The target was a bacterial DUF1059 domain-containing protein: MSYARFTAESDVYVYASAAGGIECCRCRFIADNQGPARSNAVMVDEDEMIAHLEKHRRAGHRVPDNAFEQLRADRDARARGA

The starting antibody Fv, numbered sequentially along its heavy (H:) and light (L:) chains, was: VH: QVQLVQSGAEVKKPGSSVKVSCKASGGTISNLAISWVRQAPGQGLEWMGWILPSDRLTNYAQKFQGRVIITADESSNTAYMELNSLKSEDTAVYYCAKFAGPYFGSPRGLKDTDTDIWGQGTMVTVSS VL: DIVLTQTPLSLPVSLGDQASISCRSSQSLLYSNGKSQLHWYLQKPGQSPKLLIYKVSNRASGVPDRFSGSGSGTDFTLKISRVEAEDLGVYFCSQIGPGNRVTFGAGTKLELK

Backbone model:
């Protein structure tokens, strides 16, 4: 299960990467700077992804509240099991 | 356990298209990232792309962008790879596969898998 | 995309020999979680590739302990301590990187002298 998916309520798709870290799939910030092909933005952890998604919201992009809730929950769980 | 069974061999003319099917049994494809990989005779493996059927999300290797279309039909539990504008160098065995590893999830919902699942391969021959 | 370079491309051996195959990546595969998605496959004639080693050093189910994988960063090695006839075939390394994009090495043919 991803943190967020492309839907009518979300302009972002966010998931835990096989390469480690957390990815923002086909990130609008990268696609806008790199031509028509979109690339993923890679964050090292949940806090970086939270900050990245807040940047999306400031740009007017839709990010569901549940994405932040799940990222915080996973951050807290990782810190406890660490 | 999931098995992947592919459609039969095809002979095609240059400039045409081929669509190879990959049917899963023993489980649903909905949450599997299905990759397509090809191997020309005597050559190495080339990853072409993947699909995550539940989200209709795809990612294509740059070499095949614009020529490959990967789709899935969840109701038939089948993934498809279509390659357009065929050339003789597209002669290859085409595989579908699910690679080991925890893709497309949060750490809470991921199961780490240590096994691959590969289809049997489909020979596509492009000759004039 | 990340390029994987295998050496040698052909490795002639006698049964019982030790064999060593190198895979070098164009970029570090050491990610922030301390793990590398570097895998090894064996392909026998007429068959699909079969997973041999996953995540650098973990043997897949049913793989004998004469196979071992090692390495970090950009340099990875597959070793076979004593080659048996069933080990002959083509070995590929692969990696899964950002975007879950996959690349393969060109392969190493392990064959009898």
């Amino acid at each position: 299960m991803s943190y967020a998916r492309f839907t009518a309520e979300s302009d972002v798709y966010v998931y835990a990467s096989a390469a480690g870290g957390i990815e923002c799939c086909r990130c609008r910030f990268i696609a806008d700077n790199q031509g028509p092909a979109r690339s993923n933005a890679v964050m090292v952890d949940e806090d970086e992804m939270i900050a990245h998604l807040e940047k999306h919201r400031r740009a007017g992009h839709r990010v569901p509240d549940n994405a932040f809730e799940q990222l915080r929950a996973d951050r807290d769980a990782r810190a406890r099991g660490a | 356990q999931v098995q992947l069974v592919q459609s039969g061999a095809e002979v095609k003319k240059p400039g045409s298209s081929v669509k190879v099917s990959c049917k899963a049994s023993g489980g649903t494809i909905s949450n599997l990232a299905i990759s397509w990989v090809r191997q020309a005779p005597g050559q190495g493996l080339e990853w072409m792309g993947w699909i995550l059927p539940s989200d209709r999300l795809t990612n294509y290797a740059q070499k095949f962008q614009g020529r490959v279309i990967i789709t899935a039909d969840e109701s038939s539990n089948t993934a498809y790879m279509e390659l357009n504008s065929l050339k003789s160098e597209d002669t290859a065995v085409y595989y579908c596969a699910k690679f080991a590893g925890p893709y497309f999830g949060s750490p809470r919902g991921l199961k780490d898998t240590d096994t691959d699942i590969w289809g049997q391969g489909t020979m596509v021959t492009v000759s004039s | 995309d990340i390029v994987l370079t295998q050496t040698p491309l052909s490795l002639p051996v006698s049964l019982g020999d030790q064999a060593s195959i190198s895979c070098r990546s164009s970029q570090s595969l050491l990610y922030s979680n301390g793990k590398s998605q570097l895998h090894w496959y064996l392909q026998k004639p007429g068959q699909s590739p079969k997973l041999l080693i996953y995540k650098v050093s973990n043997r897949a189910s049913g793989v004998p302990d004469r196979f071992s994988g090692s390495g970090s960063g950009t340099d990875f090695t597959l070793k076979i301590s004593r080659v048996e006839a069933e080990d002959l075939g083509v070995y590929f390394c692969s990696q899964i990187g950002p975007g879950n994009r996959v690349t393969f090495g060109a392969g190493t043919k392990l064959e009898l002298k």

Every structure and every effect on binding described here came from computation, not experiment.

Round 1 made three edits: H:Asp55 to Phe in CDR-H2, and L:Tyr31 to Ala and L:Ser32 to Gly in CDR-L1. The starting design, the first baseline, could not be placed reliably on the target, so the old residues had no assignable contacts. The variant was predicted to bind worse. It had no reliable pose either, leaving no structural explanation.

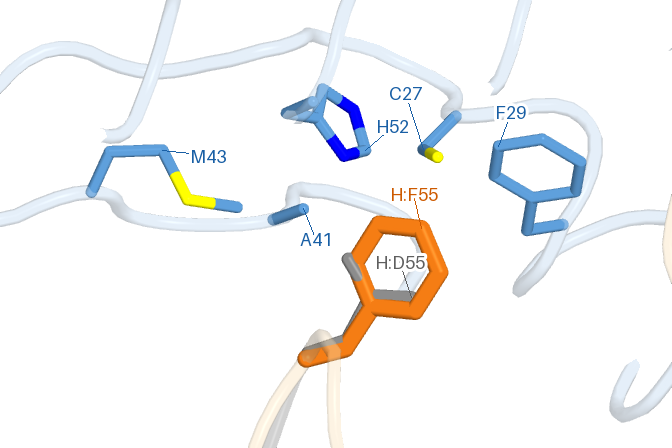
H:Asp55 to Phe near target Cys27, Phe29 and Met43, with the old binder overlaid on the new pose, the old side chain in gray, the new in orange and the target in blue. In every panel, a dashed line is a polar contact in that particular model; the discussion ignores those that don't recur across predictions.

Round 2 went back to the start and changed H:Asp55 to Trp and, in CDR-H3, H:Arg108 to Thr, removing two charges with no known partners. The predicted effect was negative. The placement remained uncertain, and the cost could not be divided between the edits.

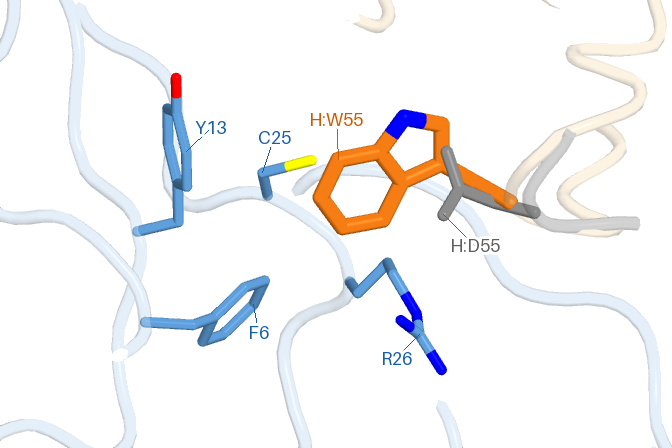
H:Asp55 to Trp near target Phe6, Tyr13, Cys25 and Arg26, with the old binder overlaid on the new pose.

Round 3 spanned three loops, with H:Gly105 to Ser in CDR-H3, L:Asn33 to Gln in CDR-L1 and L:Gly99 to Tyr in CDR-L3. None of the old residues had established contacts. The calculation disfavored the set and again found no trustworthy pose. Replacing glycines restricts a loop's shapes, but whether that mattered here was unclear.

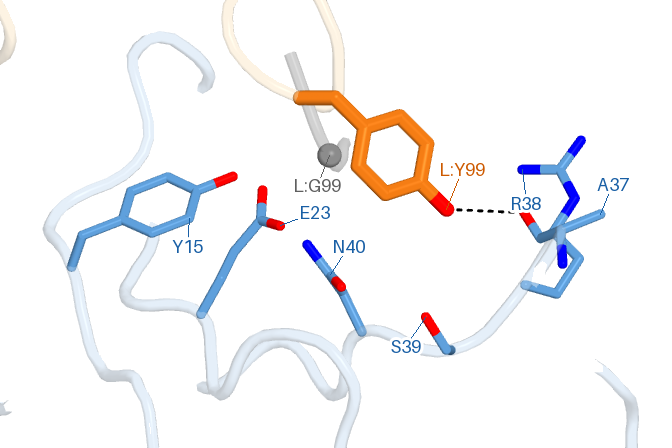
L:Gly99 to Tyr beside target Tyr15, Glu23 and Ala37 through Asn40.

Round 4 paired H:Leu52 to Ile, in CDR-H2, with L:Gly99 to Asp, both at sites whose partners were unknown. This variant scored below the baseline. Shifting a side-chain branch and adding a negative charge did not settle the binder on the target.

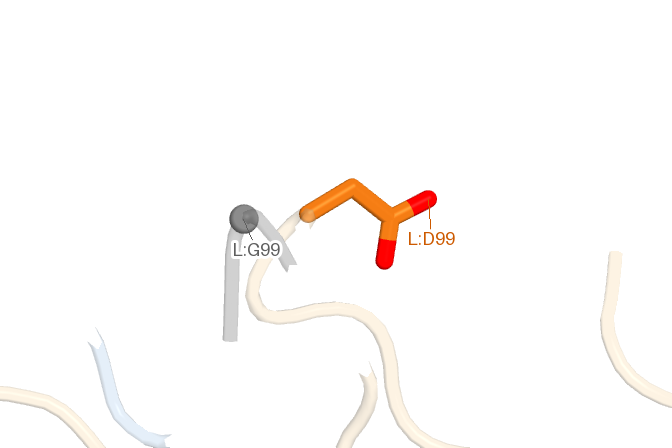
L:Gly99 to Asp, with the old binder overlaid on the new pose and no target residue close enough to draw.

Round 5 tried H:Leu52 to Tyr together with H:Ser106 to Met in CDR-H3, again with no starting contacts to go on. The pair was computed to be unfavorable. The larger side chains brought no dependable pose that might explain why.

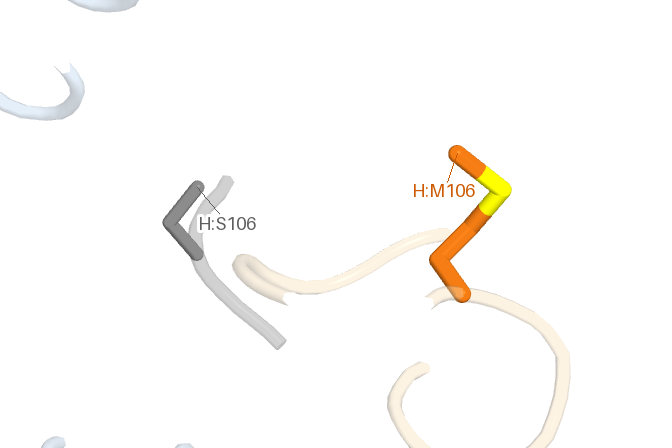
H:Ser106 to Met, with the old binder overlaid on the new pose and no target residue in range.

Round 6 made a single edit, L:Tyr31 to Gln, trading an aromatic ring with no known partner for a flexible amide. It was predicted to bind worse. The pose stayed unresolved, but the loss belonged to this position alone and, like round 1, was consistent with the ring being useful.

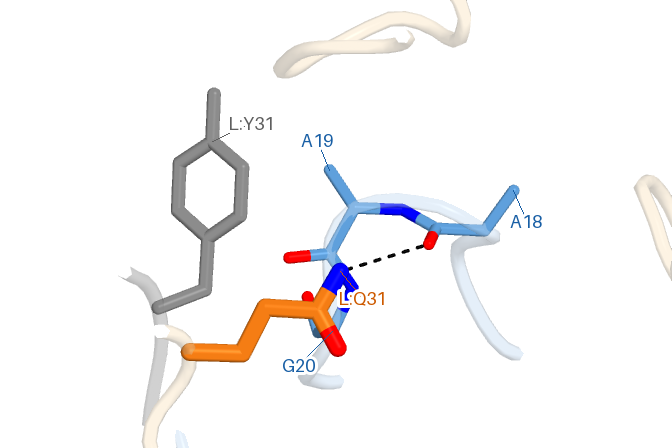
L:Tyr31 to Gln beside target Ala18, Ala19 and Gly20.

Round 7 combined H:Leu57 to Ile, in CDR-H2, with L:Gly99 to Thr; neither old residue had contacts that could be trusted. The predicted effect was negative, and the starting design remained the baseline. Both new side chains branch close to the backbone, though without a firm pose neither could be blamed.

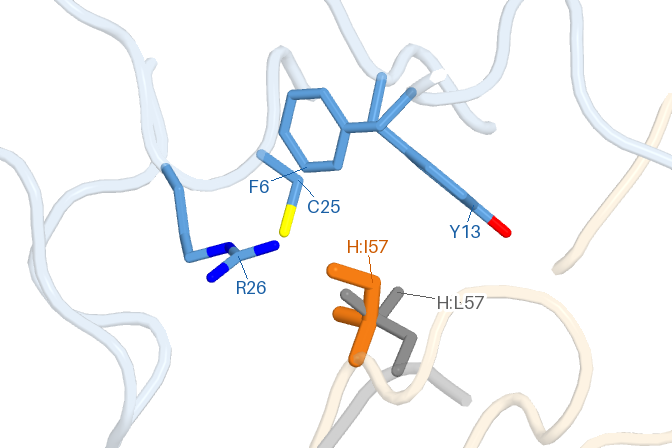
H:Leu57 to Ile near target Phe6, Tyr13, Cys25 and Arg26.

Round 8 changed H:Pro107 to Arg and H:Leu110 to Arg in CDR-H3, along with L:Gly34 to Ser in CDR-L1. None of the three had known partners. The variant was predicted to bind far better and became the baseline, now with a well-defined pose.

H:Arg107 formed a salt bridge with target Glu46, on a helix, and hydrogen-bonded through its backbone to target Tyr3, although it also lay near the like charge of target Arg78. H:Arg110 only grazed target Ala16 and Ser17, and L:Ser34 just reached target Gly20. Position 107 was the most plausible source of the gain, since arginine offers both a positive charge and the backbone NH that proline lacks, but no variant separated the three edits.

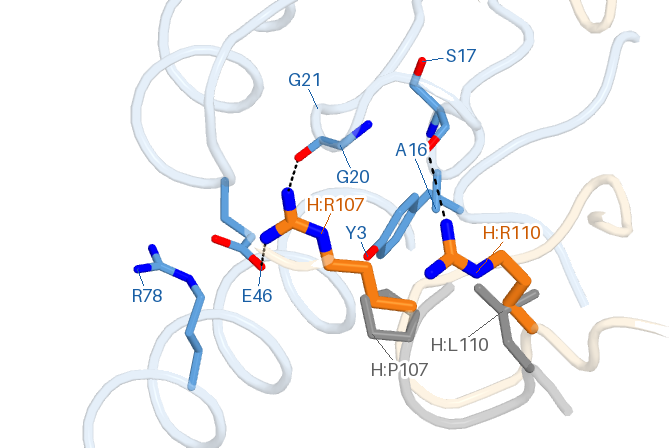
H:Pro107 to Arg and H:Leu110 to Arg among target Tyr3, Ala16, Ser17, Glu46 and Arg78.

Round 9 changed only L:Gly97 to Arg, at a CDR-L3 site that lightly touched target Ala18. It scored far below the baseline. The arginine made no more of Ala18 than glycine had, but the pose shifted and CDR-H3 rearranged its backbone hydrogen bonds. H:Gly105 moved from target Ala16 to Ser2, H:Ser106 moved from target Met1 to Ala16, and H:Arg107 picked up Met1. This suggested that position 97 needed glycine's small size or flexibility for the neighboring loops to sit well.

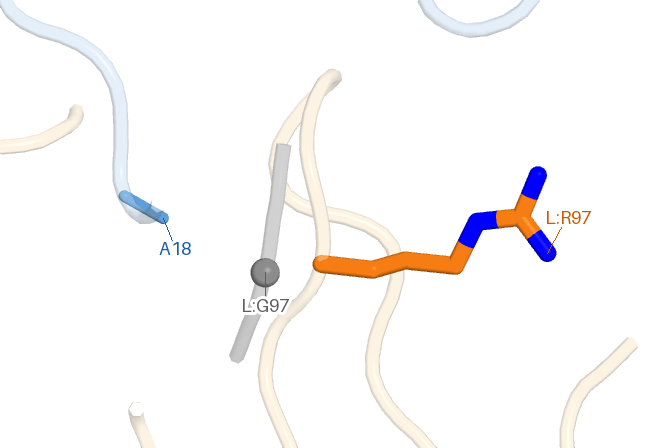
L:Gly97 to Arg next to target Ala18.

Round 10 brought in H:Leu57 to Trp, H:Tyr103 to Trp in CDR-H3 and L:Asn100 to Val in CDR-L3. The leucine had rested against target Tyr13, Cys25 and Arg26, the tyrosine had no persistent contact, and the asparagine skimmed target Tyr15 and Ala18. The calculation strongly disfavored the combination, and the pose became unreliable. Tryptophan may have been too large for the leucine's site, though either other edit could have contributed.

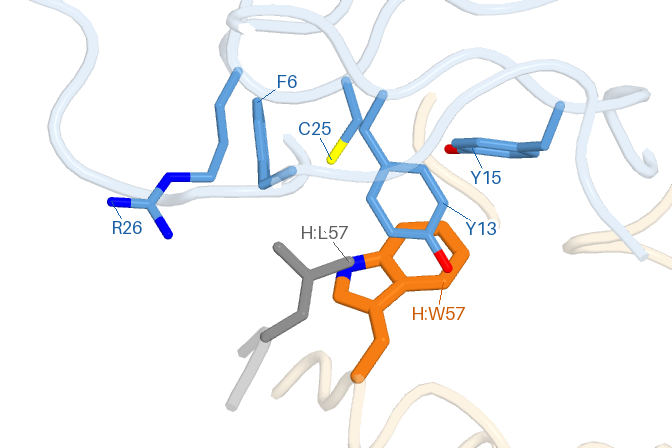
H:Leu57 to Trp among target Phe6, Tyr13, Tyr15, Cys25 and Arg26.

Round 11 joined H:Arg108 to Phe with L:Gly97 to Leu. The arginine had lain against target Asp74, on a helix, and formed a salt bridge with it, while the glycine sat at the edge of target Ala18. The predicted effect was strongly negative, with no dependable pose remaining. Phenylalanine cannot pair with an acid, but round 9 had shown that replacing L:Gly97 could be costly by itself, so both edits were suspects.

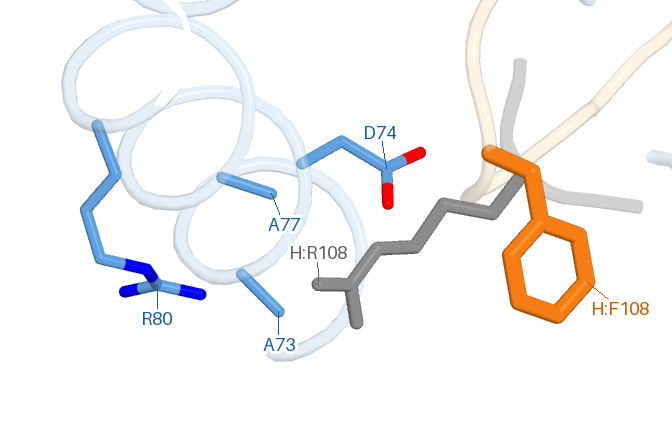
H:Arg108 to Phe near target Ala73, Asp74, Ala77 and Arg80.

Round 12 made two conservative edits, H:Ile29 to Leu in CDR-H1 and L:Gln37 to Asn in CDR-L1. The isoleucine had no lasting contact with the target, and the glutamine packed against target Ala18. The pair was computed to be favorable, and both edits were carried forward. H:Leu29 stayed off the target and the shorter L:Asn37 only brushed Ala18, so the contacts did not explain the gain.

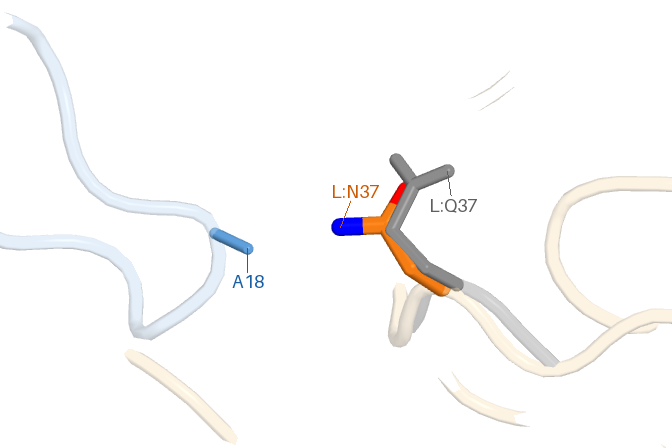
L:Gln37 to Asn next to target Ala18.

Round 13 tested H:Leu57 to Phe, L:Ser32 to Lys and L:Asn100 to Pro. In this baseline the leucine nestled against target Phe6, Tyr13, Cys25 and Arg26, while the serine grazed target Gly20 and the asparagine grazed target Tyr15. The variant was predicted to bind much worse. H:Phe57 kept only Cys25, L:Lys32 made glancing contact with target Val44 and Glu48, and L:Pro100 had no steady partner. Poorer packing at position 57 and a proline constraining CDR-L3 were both possible causes.

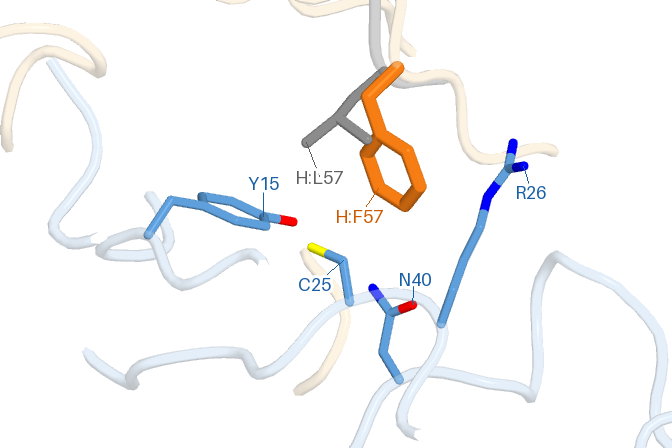
H:Leu57 to Phe near target Tyr15, Cys25, Arg26 and Asn40, with the old binder overlaid on the new pose.

Round 14 altered adjacent CDR-L3 residues, L:Ile96 to Ala and L:Gly97 to Tyr, each of which had only slight contact with target Ala18. It scored far below the baseline and could no longer be placed with confidence. Losing the isoleucine may have mattered, but arginine, leucine and tyrosine at position 97 had now all accompanied large losses, pointing to little tolerance for bulk there.

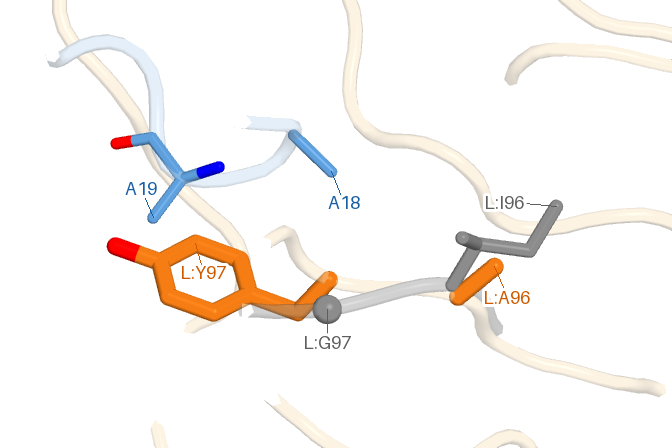
L:Ile96 to Ala and L:Gly97 to Tyr near target Ala18 and Ala19, with the variant overlaid on the baseline's pose.

Round 15 changed H:Pro102 to Ile, at a CDR-H3 position with no persistent target contact. The calculation favored this edit, which joined the baseline. The isoleucine did not engage the target either, but in CDR-L3, L:Arg101 gained a hydrogen bond to the backbone of target Ala37. The benefit was probably indirect, perhaps because removing the proline let the loops settle differently.

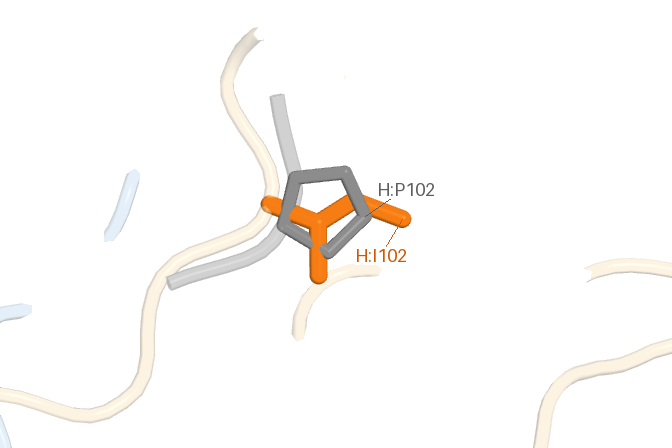
H:Pro102 to Ile, with no target residue close enough to draw.

Round 16 revisited H:Leu57 to Phe and L:Ser32 to Lys, this time keeping L:Asn100. The leucine had packed against target Tyr13, Cys25 and Arg26, and the serine just met target Gly20. The predicted effect was negative.

H:Phe57 kept the leucine's partners, L:Lys32 skimmed target Gly20 and Val44, and L:Tyr31 gained packing on target Ala18. However, H:Thr58 lost its hydrogen bond to target Arg26, and L:Arg101 lost its bond to target Ala37, which may have outweighed the added packing. The milder loss than in round 13 hinted that L:Pro100 had done extra harm there, although the baselines differed.

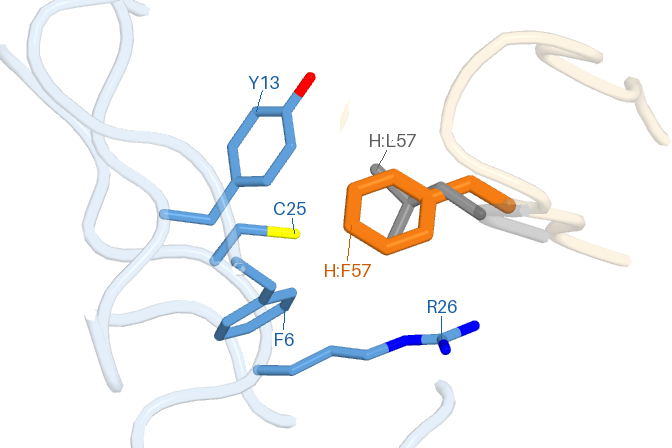
H:Leu57 to Phe among target Phe6, Tyr13, Cys25 and Arg26.

Round 17 made the edits H:Phe104 to Val, H:Gly105 to Arg and L:Arg101 to Met. The phenylalanine had packed on target Tyr15 and hydrogen-bonded through its backbone to target Ser2. The glycine had paired backbone to backbone with target Ala16, and the arginine had bonded to the backbone of target Ala37. The set was computed to be highly unfavorable, and the pose lost its definition. Removing an aromatic ring, crowding a close backbone pairing and deleting a hydrogen-bond donor could each have played a part.

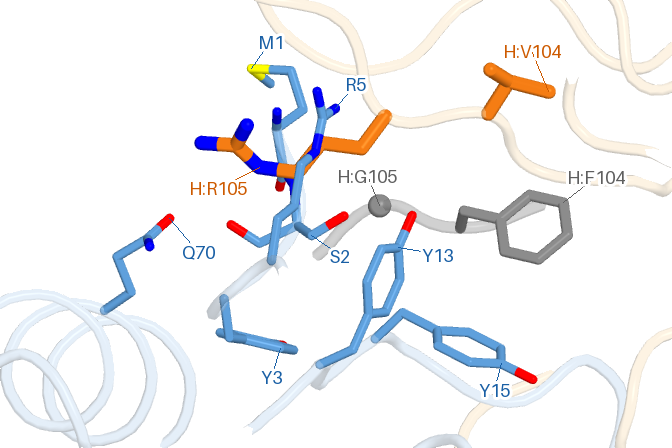
H:Phe104 to Val and H:Gly105 to Arg near target Met1, Ser2, Tyr3, Tyr13 and Tyr15, with the variant overlaid on the baseline's pose.

Round 18 changed L:Gly99 to Arg, where the glycine's backbone hydrogen-bonded to target Glu23. The variant scored about level with the baseline and was not kept. L:Arg99 retained that bond, hydrogen-bonded to the backbones of target Pro36 and Ala37, and packed against both and against target Asn40. Meanwhile, L:Arg101 lost its bond to Ala37, and L:Asn37 lost one that it made in the baseline to the backbone of target Ala18. The gains and losses appeared to cancel.

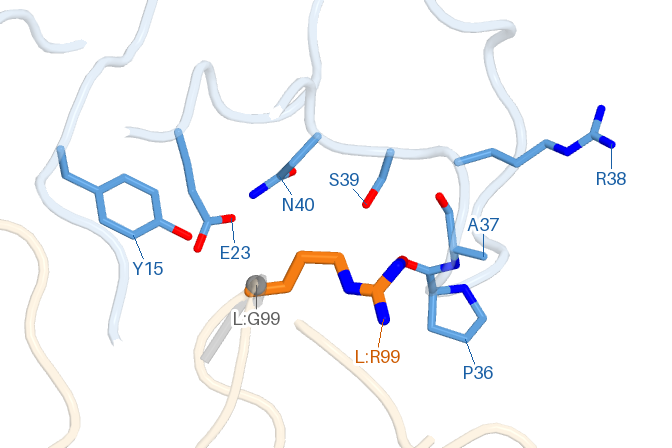
L:Gly99 to Arg beside target Glu23, Pro36, Ala37 and Asn40.

The best design was therefore the one from round 15, predicted to bind far better than the start and with a confidently modelled interface. It carried H:Ile29 to Leu, H:Pro102 to Ile, H:Pro107 to Arg, H:Leu110 to Arg, L:Gly34 to Ser and L:Gln37 to Asn.

Its sequence was: VH: QVQLVQSGAEVKKPGSSVKVSCKASGGTLSNLAISWVRQAPGQGLEWMGWILPSDRLTNYAQKFQGRVIITADESSNTAYMELNSLKSEDTAVYYCAKFAGIYFGSRRGRKDTDTDIWGQGTMVTVSS VL: DIVLTQTPLSLPVSLGDQASISCRSSQSLLYSNSKSNLHWYLQKPGQSPKLLIYKVSNRASGVPDRFSGSGSGTDFTLKISRVEAEDLGVYFCSQIGPGNRVTFGAGTKLELK

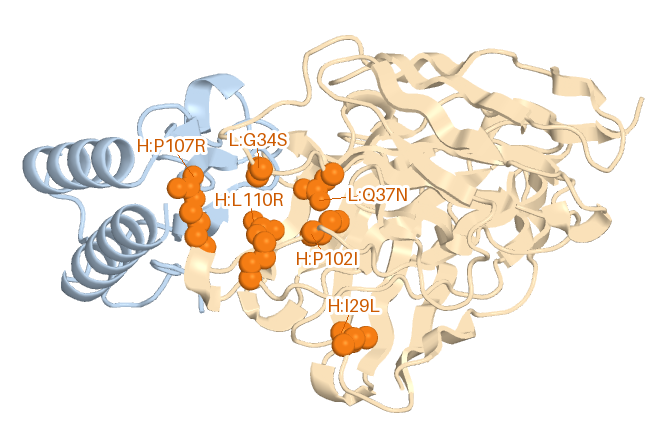
The whole final complex, with the target in pale blue, the binder in pale orange and side chains that differ from the start as orange spheres.

Against this target, the predictions favor a CDR-H3 that lays its backbone along the target's N-terminus and the strand holding Tyr15 and Ala16. That arrangement used aromatic rings at H:Tyr103 and H:Phe104 to cover Ala16 and Tyr15, and small residues at H:Gly105 and H:Ser106 for backbone pairing. Positive side chains followed, with H:Arg107 meeting target Glu46 and H:Arg108 meeting target Asp74. In CDR-H2, the modelled interface paired the acidic H:Asp55 with target Arg5 and Tyr13, set the medium-sized hydrophobe H:Leu57 against target Tyr13, Cys25 and Arg26, and let H:Thr58 hydrogen-bond to Arg26.

On the light chain, the predictions favor the ring of L:Tyr31, which joined L:Pro98 against target Ala19, and hydrogen-bond donors at L:Asn37 and L:Arg101 for the backbones of target Ala18 and Ala37. The backbone of L:Gly99 reached target Glu23, and the framework's L:Asp1 formed a salt bridge with target Arg38.

The calculations argue most clearly against a large side chain in place of L:Gly97 and against proline at H:102. They also caution against aromatics at H:57, proline at H:107 and removing the charges at H:55 and H:108, though those were only tested alongside other edits. Extra contacts alone did not improve predicted binding when existing hydrogen bonds were lost in exchange.